# Shaping an antibody against a MazG-domain protein

The target is the NTP pyrophosphohydrolase MazG putative catalytic core domain-containing protein from Bacilli, possibly one domain of it. Its modelled site combines a lysine-rich helical face with an acidic loop and the adjoining helix.

Target sequence: MEQLLQKIKALSEKEKKTLEQMVLKLTEEVGETSQAMLSYRQASGSEYKKLDLSDVKEECVDVILVALALFYKLSEDDNELQDVLSKKVDKWISVMT

Starting antibody Fv: VH: QVQLQESGPGLVKPSETLSLTCTVSGFSASKAYIHWVRQAPGKGLEWLGVIKSKGDTNYNTPFTSRLTISVDTSKNQFSLKLSSVTAADTAVYYCARSKNYALSHWGQGTLVTVSS VL: EIVLTQSPDFQSVTPKEKVTITCRASQSIDFYLHWYQQKPDQSPKLLIKHANLLASGIPSRFSGSGSGTDFTLTINSLEAEDAATYYCQQYRNGVITFGQGTKLEIK

A model of the two together, with the target as the first chain:
């Protein structure tokens, strides 16, 4: 995982999209996730698309990649993702009880 | 504006400990990776190691037994200690800030001569 | 253990000409390579990030290319101020190595 994050961090600096375009791309990937789930669960009007569970998971990964790229583009501290993620996970744990 | 400045004694006796300070401004020491790099006269660049924003260090293999890199975040200062020095340790020593291991900001460097 | 070998060690070049410097890694480093310029009595200056991304404030006559083991720094239309020593640097696995340097002179 650490090696993949290092690669994503480096790729985010090569990203030519503006910050606004990256946010729009994130919205697009969330929409693709929704489309895949509707098809997988055979919602009315989505039956013909024939997407399955692997398609839903793939779109989740695309959402994760765009979100990570956006975060790293904004970040000035090489360790900031781990700090913020740890804090959010701790908060999640605290509200489960 | 990001700035780094090395300081310390310019002359160190053989077998003693080389000790340098890097004073930084324009960013918090708790939020940056700081590297030490040296350059022997007329030679190329040699990476010594890095201290990460949480205080973790990673040293170049030849120096693992002799090198200590540390930080005092209250003073925005980084320190380098290299023990048991010889004439081969004579060099200009730089501190540098990185993002993604790209050393975008360097100090001016300080020459350390190891001589009796 | 990754060794970077630059070529040539030294080059004397006429202004306005194209200059090519190579950096070869002893094993694959993907695109994990940066380039630096160092003028006499100065600190190194970052030129190129991630094999081909121009650093902030660097003239467009500088460019980088390559991946894997073979990398190239190109200076299109060399200027007198480009007389310097150039270093490649790898950062795979969070360990830094520098190439031995390539010195450019203007003649």
């Amino acid at each position: 995982m650490e090696q993949l994050l290092q690669k994503i961090k480096a790729l985010s600096e090569k990203e030519k999209k503006t910050l606004e375009q990256m946010v729009l791309k994130l919205t697009e990937e969330v929409g693709e996730t929704s489309q895949a789930m509707l098809s997988y669960r055979q919602a009315s009007g989505s039956e013909y698309k024939k997407l399955d569970l692997s398609d839903v998971k793939e779109e989740c990964v695309d959402v994760i990649l765009v979100a990570l790229a956006l975060f790293y583009k904004l970040s000035e501290d090489d360790n900031e993702l781990q700090d913020v993620l740890s804090k959010k996970v701790d908060k999640w744990i605290s509200v489960m009880t | 504006q990001v700035q780094l400045q090395e300081s310390g004694p310019g002359l160190v006796k053989p077998s003693e400990t080389l000790s340098l300070t890097c004073t930084v401004s324009g960013f918090s020491a708790s939020k940056a990776y700081i590297h030490w790099v040296r350059q022997a006269p007329g030679k190329g660049l040699e990476w010594l190691g890095v201290i990460k924003s949480k205080g973790d260090t990673n040293y170049n293999t030849p120096f693992t037994s002799r090198l200590t890199i540390s930080v005092d975040t209250s003073k925005n200062q980084f320190s380098l200690k290299l023990s048991s020095v010889t004439a081969a340790d004579t060099a200009v020593y730089y501190c540098a800030r990185s993002k993604n291991y790209a050393l975008s900001h360097w100090g001016q460097g300080t020459l350390v001569t190891v001589s009796s | 253990e990754i060794v970077l070998t630059q070529s040539p060690d030294f080059q004397s070049v006429t202004p306005k000409e194209k200059v090519t410097i190579t950096c070869r890694a002893s094993q694959s480093i993907d695109f994990y390579l940066h380039w630096y310029q160092q003028k006499p009595d100065q600190s190194p200056k970052l030129l190129i990030k991630h094999a081909n991304l121009l650093a902030s404030g660097i003239p467009s006559r500088f460019s980088g290319s390559g991946s894997g083991t073979d990398f190239t720094l190109t200076i299109n239309s060399l200027e007198a101020e480009d007389a310097a020593t150039y270093y490649c640097q790898q950062y795979r696995n969070g360990v830094i190595t520098f190439g031995q340097g390539t010195k450019l002179e203007i003649k």

All structures and outcomes here are computed, not measured. Numbering is sequential along each chain, and the parent is the best design so far.

## Round 1

The starting antibody has no reliable pose, so its contacts are unknown. What follows from heavy-chain K54N/K99R/A102R with light-chain F31L?

Result: The variant ranks worse and is dropped. It also lacks a dependable pose, so contacts cannot explain why.

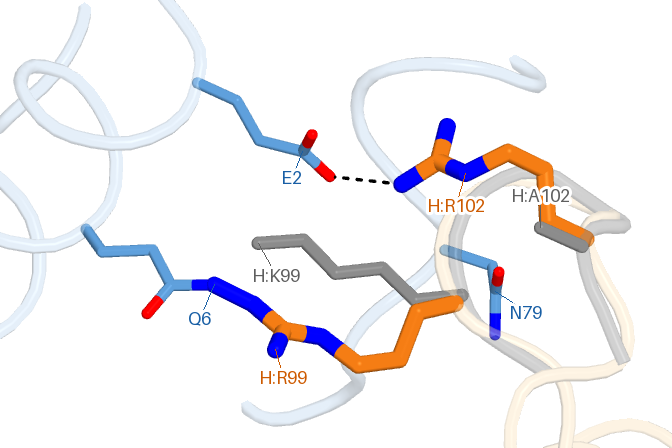
Heavy-chain K99R/A102R, old binder laid onto the new pose, with old side chains gray, new ones orange and target E2, Q6 and N79 blue. In every panel, a dashed line is a polar contact in that particular model; the description keeps to bonds found in a majority of the models.

## Round 2

From the same start, how does heavy-chain Y33D with light-chain F31I/H50I/N52D fare?

Result: This better predicted binder becomes the parent. Light-chain I31 packs against target K7, while light-chain I50 covers target A10, E13 and K14, with a backbone hydrogen bond to K14. Light-chain D52 forms a salt bridge to that lysine. Pairing its charge while covering nearby hydrocarbon may outweigh placing heavy-chain D33 near like-charged target D78, though no substitution is isolated.

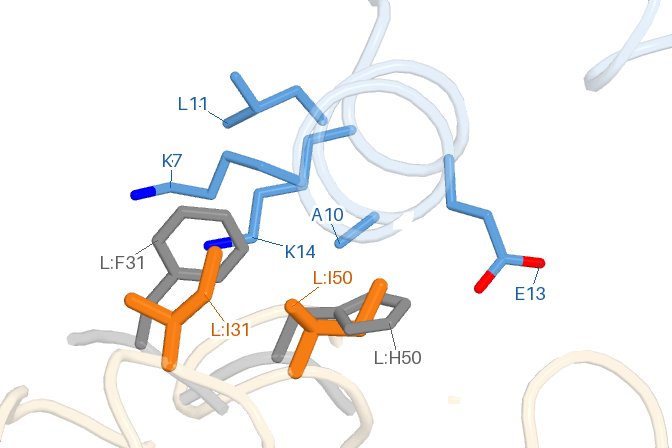
Light-chain H50I/F31I with target K7, A10, L11, E13 and K14.

## Round 3

Light-chain I31, in CDR-L1, rests against target K7. What does I31Q do?

Result: It is predicted to destabilize the complex greatly, leaving no reliable pose. A polar amide probably suits the lysine's hydrocarbon stem less well. Isoleucine stays.

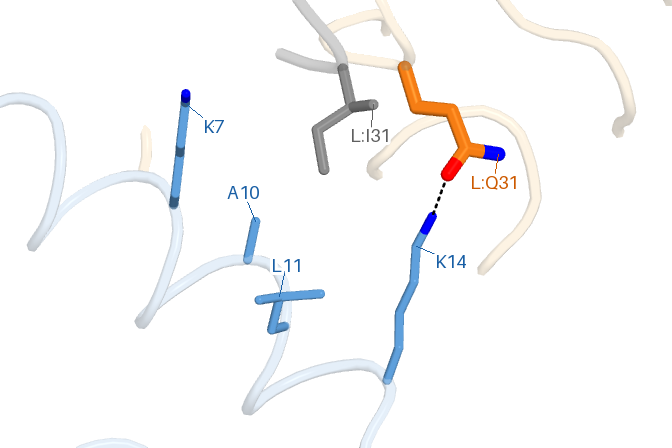
Light-chain I31Q with target K7, A10, L11 and K14.

## Round 4

Light-chain L53, in CDR-L2, lies against target E13 and K14. Does L53I matter?

Result: The ranking is essentially unchanged, and leucine stays. Isoleucine touches the same residues, suggesting either branching pattern fits.

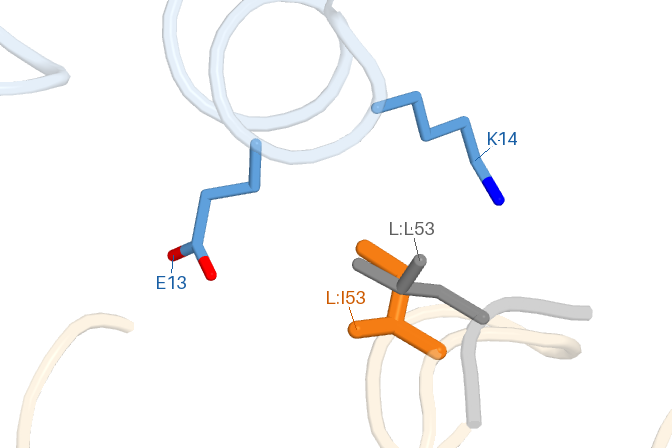
Light-chain L53I with target E13 and K14.

## Round 5

Light-chain Y32 packs against target Q6 and K7 and hydrogen-bonds to K7's backbone. How does Y32F compare?

Result: The calculation favors it, and it is kept. Phenylalanine preserves the packing without the hydrogen bond, which perhaps does not repay the cost of removing water from the hydroxyl.

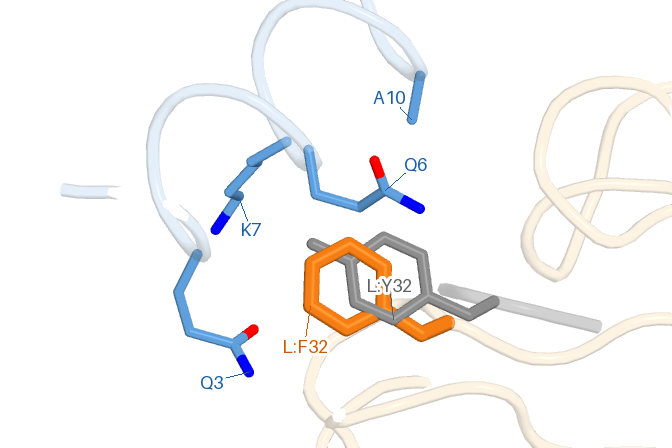
Light-chain Y32F with target Q3, Q6, K7 and A10.

## Round 6

What about heavy-chain K31H with light-chain F32D/D52Q/Y91Q? Heavy-chain K31 grazes target E76 and D77. Light-chain F32 contacts target Q6 and K7, light-chain D52 pairs with target K14, and light-chain Y91 touches target Q6.

Result: The set ranks far worse, loses its defined pose and is discarded. Sacrificing nonpolar packing and a salt bridge together is a plausible cause.

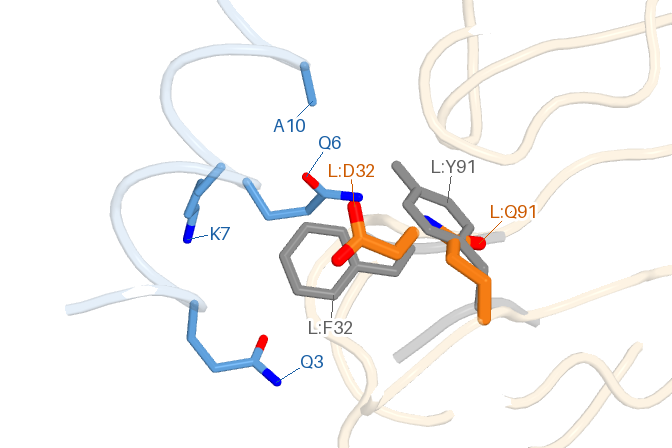
Light-chain F32D/Y91Q, laid onto the parent's pose, with target Q3, Q6, K7 and A10.

## Round 7

Light-chain I96, in CDR-L3, makes no consistent target contact. What happens with I96M?

Result: It is a much poorer predicted binder with an uncertain pose, so isoleucine remains. Target contacts do not explain this.

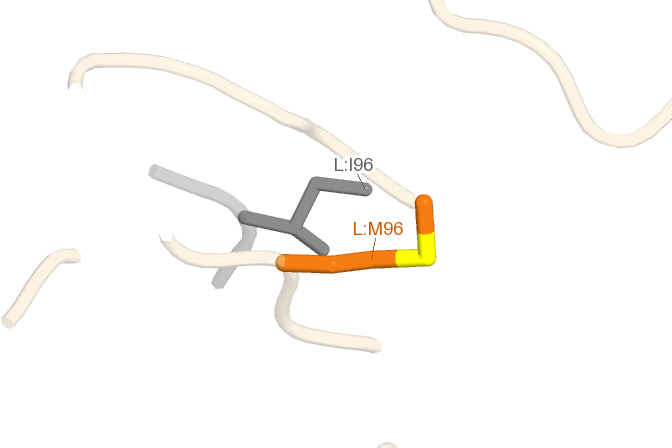
Light-chain I96M, with no target residue near enough to draw.

## Round 8

Heavy-chain K99, in CDR-H3, forms a salt bridge with target E76 and hydrogen-bonds to target S75's backbone. How does K99D fare?

Result: Strongly disfavored by the calculation, it is dropped. No clear pose emerges, probably because the acidic loop repels aspartate.

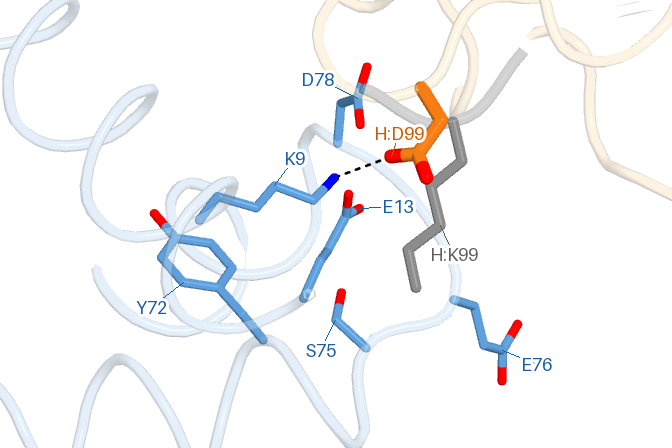
Heavy-chain K99D with target S75, E76 and D78.

## Round 9

What comes of heavy-chain K54E/N100S with light-chain D30E/R92Y? Heavy-chain K54 touches target N79 and pairs with target D83. Heavy-chain N100 hydrogen-bonds to target Q6 and D78 and touches target K9. Light-chain D30 pairs with target K7, and light-chain R92 brushes target Q3.

Result: The variant ranks far worse, and the parent stands. The pose becomes unreliable. Charge reversal beside target D83 is one suspect.

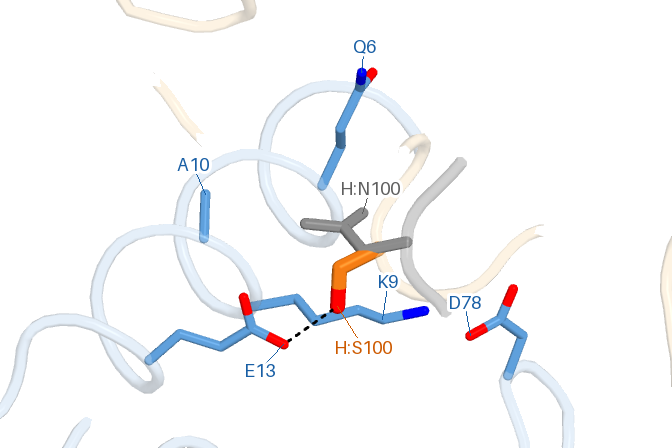
Heavy-chain N100S with target Q6, K9 and D78.

## Round 10

How does heavy-chain K52A/S53N/N100Q with light-chain R92S compare? In CDR-H2, heavy-chain K52 grazes target N79, and heavy-chain S53 hydrogen-bonds to target D77 and N79. The other two residues make the contacts just described.

Result: The calculation strongly disfavors the set, which is not kept. Its pose is unresolved, and longer side chains may misalign the hydrogen bonds.

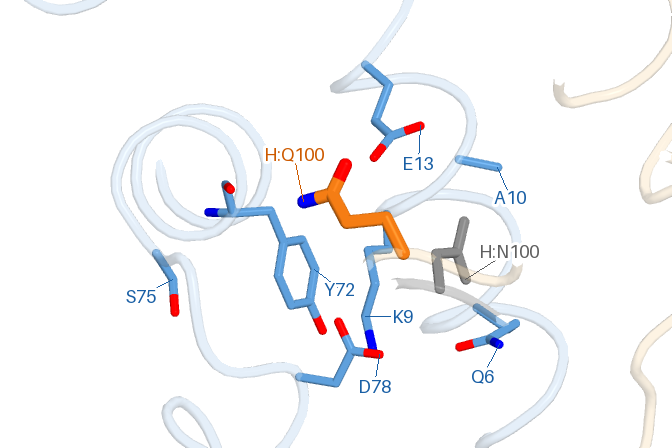
Heavy-chain N100Q, laid onto the parent's pose, with target Q6, K9 and D78.

## Round 11

Heavy-chain S98, in CDR-H3, only just reaches target D78. What does S98Q do?

Result: It is predicted to destabilize the complex greatly and is set aside. No dependable pose remains. The larger glutamine may not fit this parent's loop.

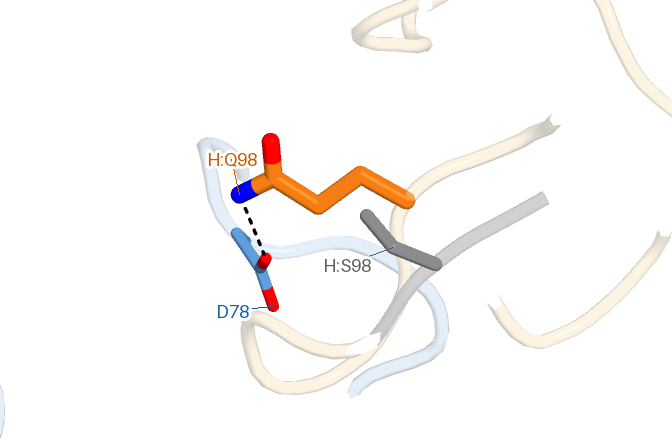
Heavy-chain S98Q with target D78.

## Round 12

What follows from heavy-chain S53N/S98Q/K99G/A102R? In that order, the old residues bond to target D77 and N79, graze target D78, engage target S75 and E76, and make no lasting contact.

Result: The combination ranks better and becomes the parent. Heavy-chain N53 and Q98 hydrogen-bond to target D83 and D78 respectively, and heavy-chain R102 forms a salt bridge with target E13. Glycine gives up the salt bridge to target E76, but heavy-chain N100 gains a backbone-to-backbone bond there and a hydrogen bond to target K9. Heavy-chain D33 no longer sits close to target D77 and D78.

Since S98Q alone ranks far worse, context matters. Glycine's flexibility may let the loop accommodate glutamine, although no single substitution can be credited.

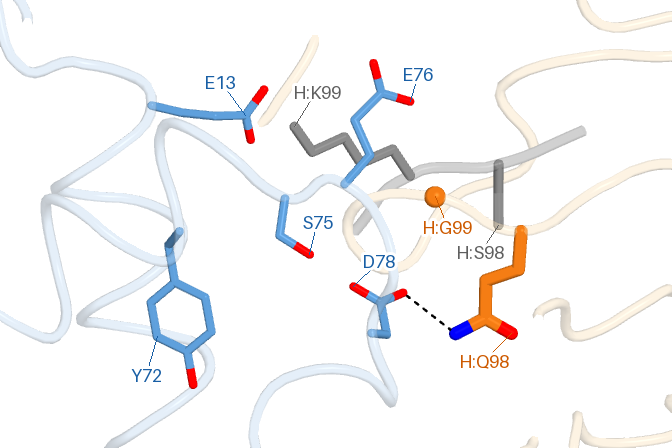
Heavy-chain K99G/S98Q with target E13, S75, E76 and D78.

## Round 13

What about heavy-chain D33F/N100T with light-chain F32W/R92Q? Heavy-chain D33 hydrogen-bonds to target N79, and heavy-chain N100 to target K9, E76 and D78. Light-chain F32 meets target Q6 and K7, while light-chain R92 skims target Q3.

Result: This much poorer predicted binder is discarded. It cannot be placed reliably, possibly because of added bulk and disrupted hydrogen bonds.

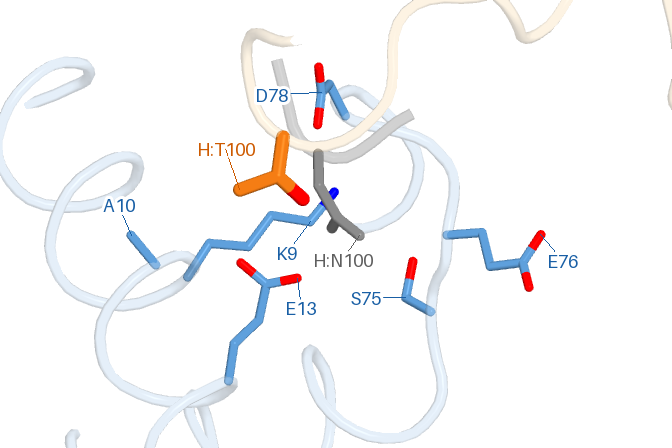
Heavy-chain N100T with target K9, E76 and D78.

## Round 14

Light-chain F32 sits against target Q6 and K7. How does F32L fare?

Result: It is predicted to stabilize the complex and is carried forward. Leucine packs only against target Q6, but light-chain D30 gains packing with target K7, and light-chain I31 and L53 with target K14. The smaller side chain may let its neighbours settle closer.

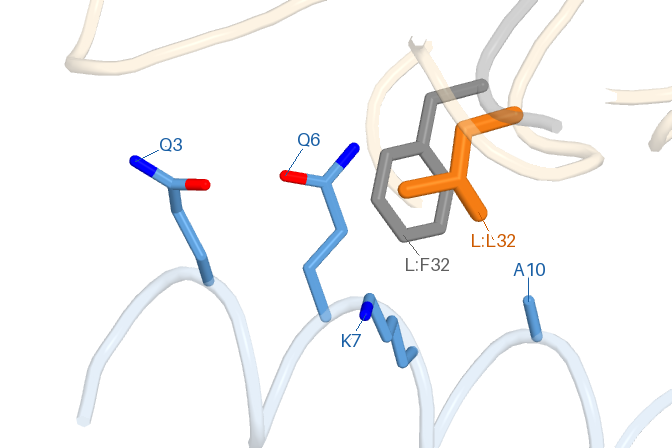
Light-chain F32L with target Q3, Q6, K7 and A10.

## Round 15

Heavy-chain Q98 hydrogen-bonds to target D78. What changes with Q98H?

Result: It ranks worse, so glutamine stays. Histidine keeps the bond and adds packing, so the contacts leave the decline unexplained.

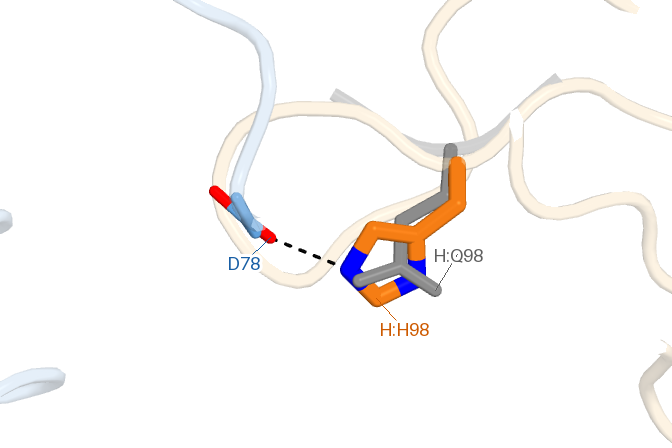
Heavy-chain Q98H with target D78.

## Round 16

Heavy-chain Y101 packs against target Q6, K9 and D78, with a backbone hydrogen bond to D78. How does Y101L compare?

Result: The calculation strongly disfavors it, and tyrosine remains. Leucine keeps the backbone bond but misses target K9, and light-chain L32 and Y91 lose their respective packing and hydrogen bond to target Q6. Despite some new packing elsewhere, the ring seems to help seat both chains.

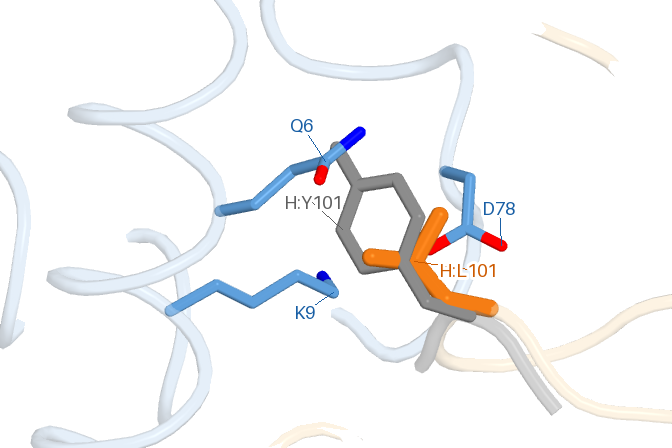
Heavy-chain Y101L with target Q6, K9 and D78.

## Round 17

What comes of heavy-chain D33E/R102E with light-chain L53V/N93D? The old residues respectively hydrogen-bond to target N79, pair with target E13, rest against target K14 and brush target Q3.

Result: The set ranks far worse and is dropped. Its pose is uncertain, and an acid facing target E13 may contribute.

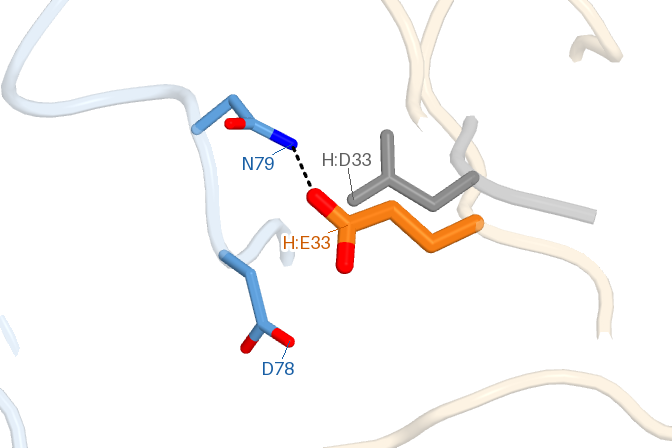
Heavy-chain D33E with target D78 and N79.

## What this target wants

The best design comes from round 14. It carries heavy-chain Y33D/S53N/S98Q/K99G/A102R and light-chain F31I/Y32L/H50I/N52D. It ranks far better than the start, with moderate confidence in its predicted interface.

Final sequence: VH: QVQLQESGPGLVKPSETLSLTCTVSGFSASKADIHWVRQAPGKGLEWLGVIKNKGDTNYNTPFTSRLTISVDTSKNQFSLKLSSVTAADTAVYYCARQGNYRLSHWGQGTLVTVSS VL: EIVLTQSPDFQSVTPKEKVTITCRASQSIDILLHWYQQKPDQSPKLLIKIADLLASGIPSRFSGSGSGTDFTLTINSLEAEDAATYYCQQYRNGVITFGQGTKLEIK

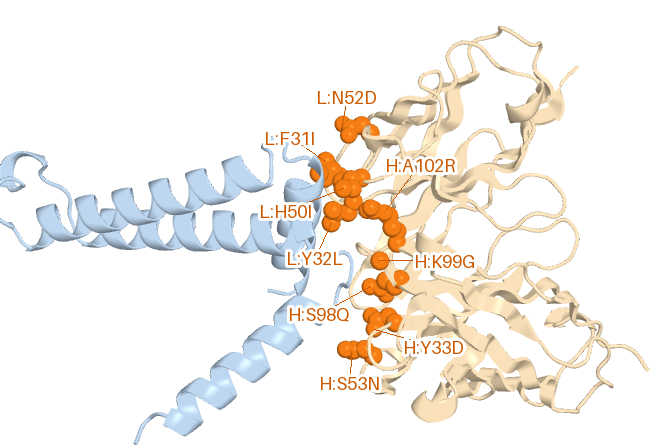
The final complex, target pale blue and binder pale orange, with side chains that differ from the start as orange spheres.

Along the lysine-rich helix, the predictions favor aliphatic side chains at light-chain 31, 32, 50 and 53, covering target Q6, A10, E13 and K14. Complementary charges surround them: light-chain D30 and D52 meet target K7 and K14, while light-chain K49 and heavy-chain R102 meet target E13.

Around the acidic loop, they favor hydrogen-bonding amides at heavy-chain 53, 98 and 100, in combination with heavy-chain G99. Heavy-chain D33 bonds to target N79, heavy-chain K54 pairs with target D83, and aromatic heavy-chain Y101 spans helix and loop.

The predictions argue against an acid at heavy-chain 99, histidine at heavy-chain 98, leucine at heavy-chain 101, glutamine at light-chain 31 and methionine at light-chain 96. Heavy-chain S98Q is favored only alongside its companion substitutions.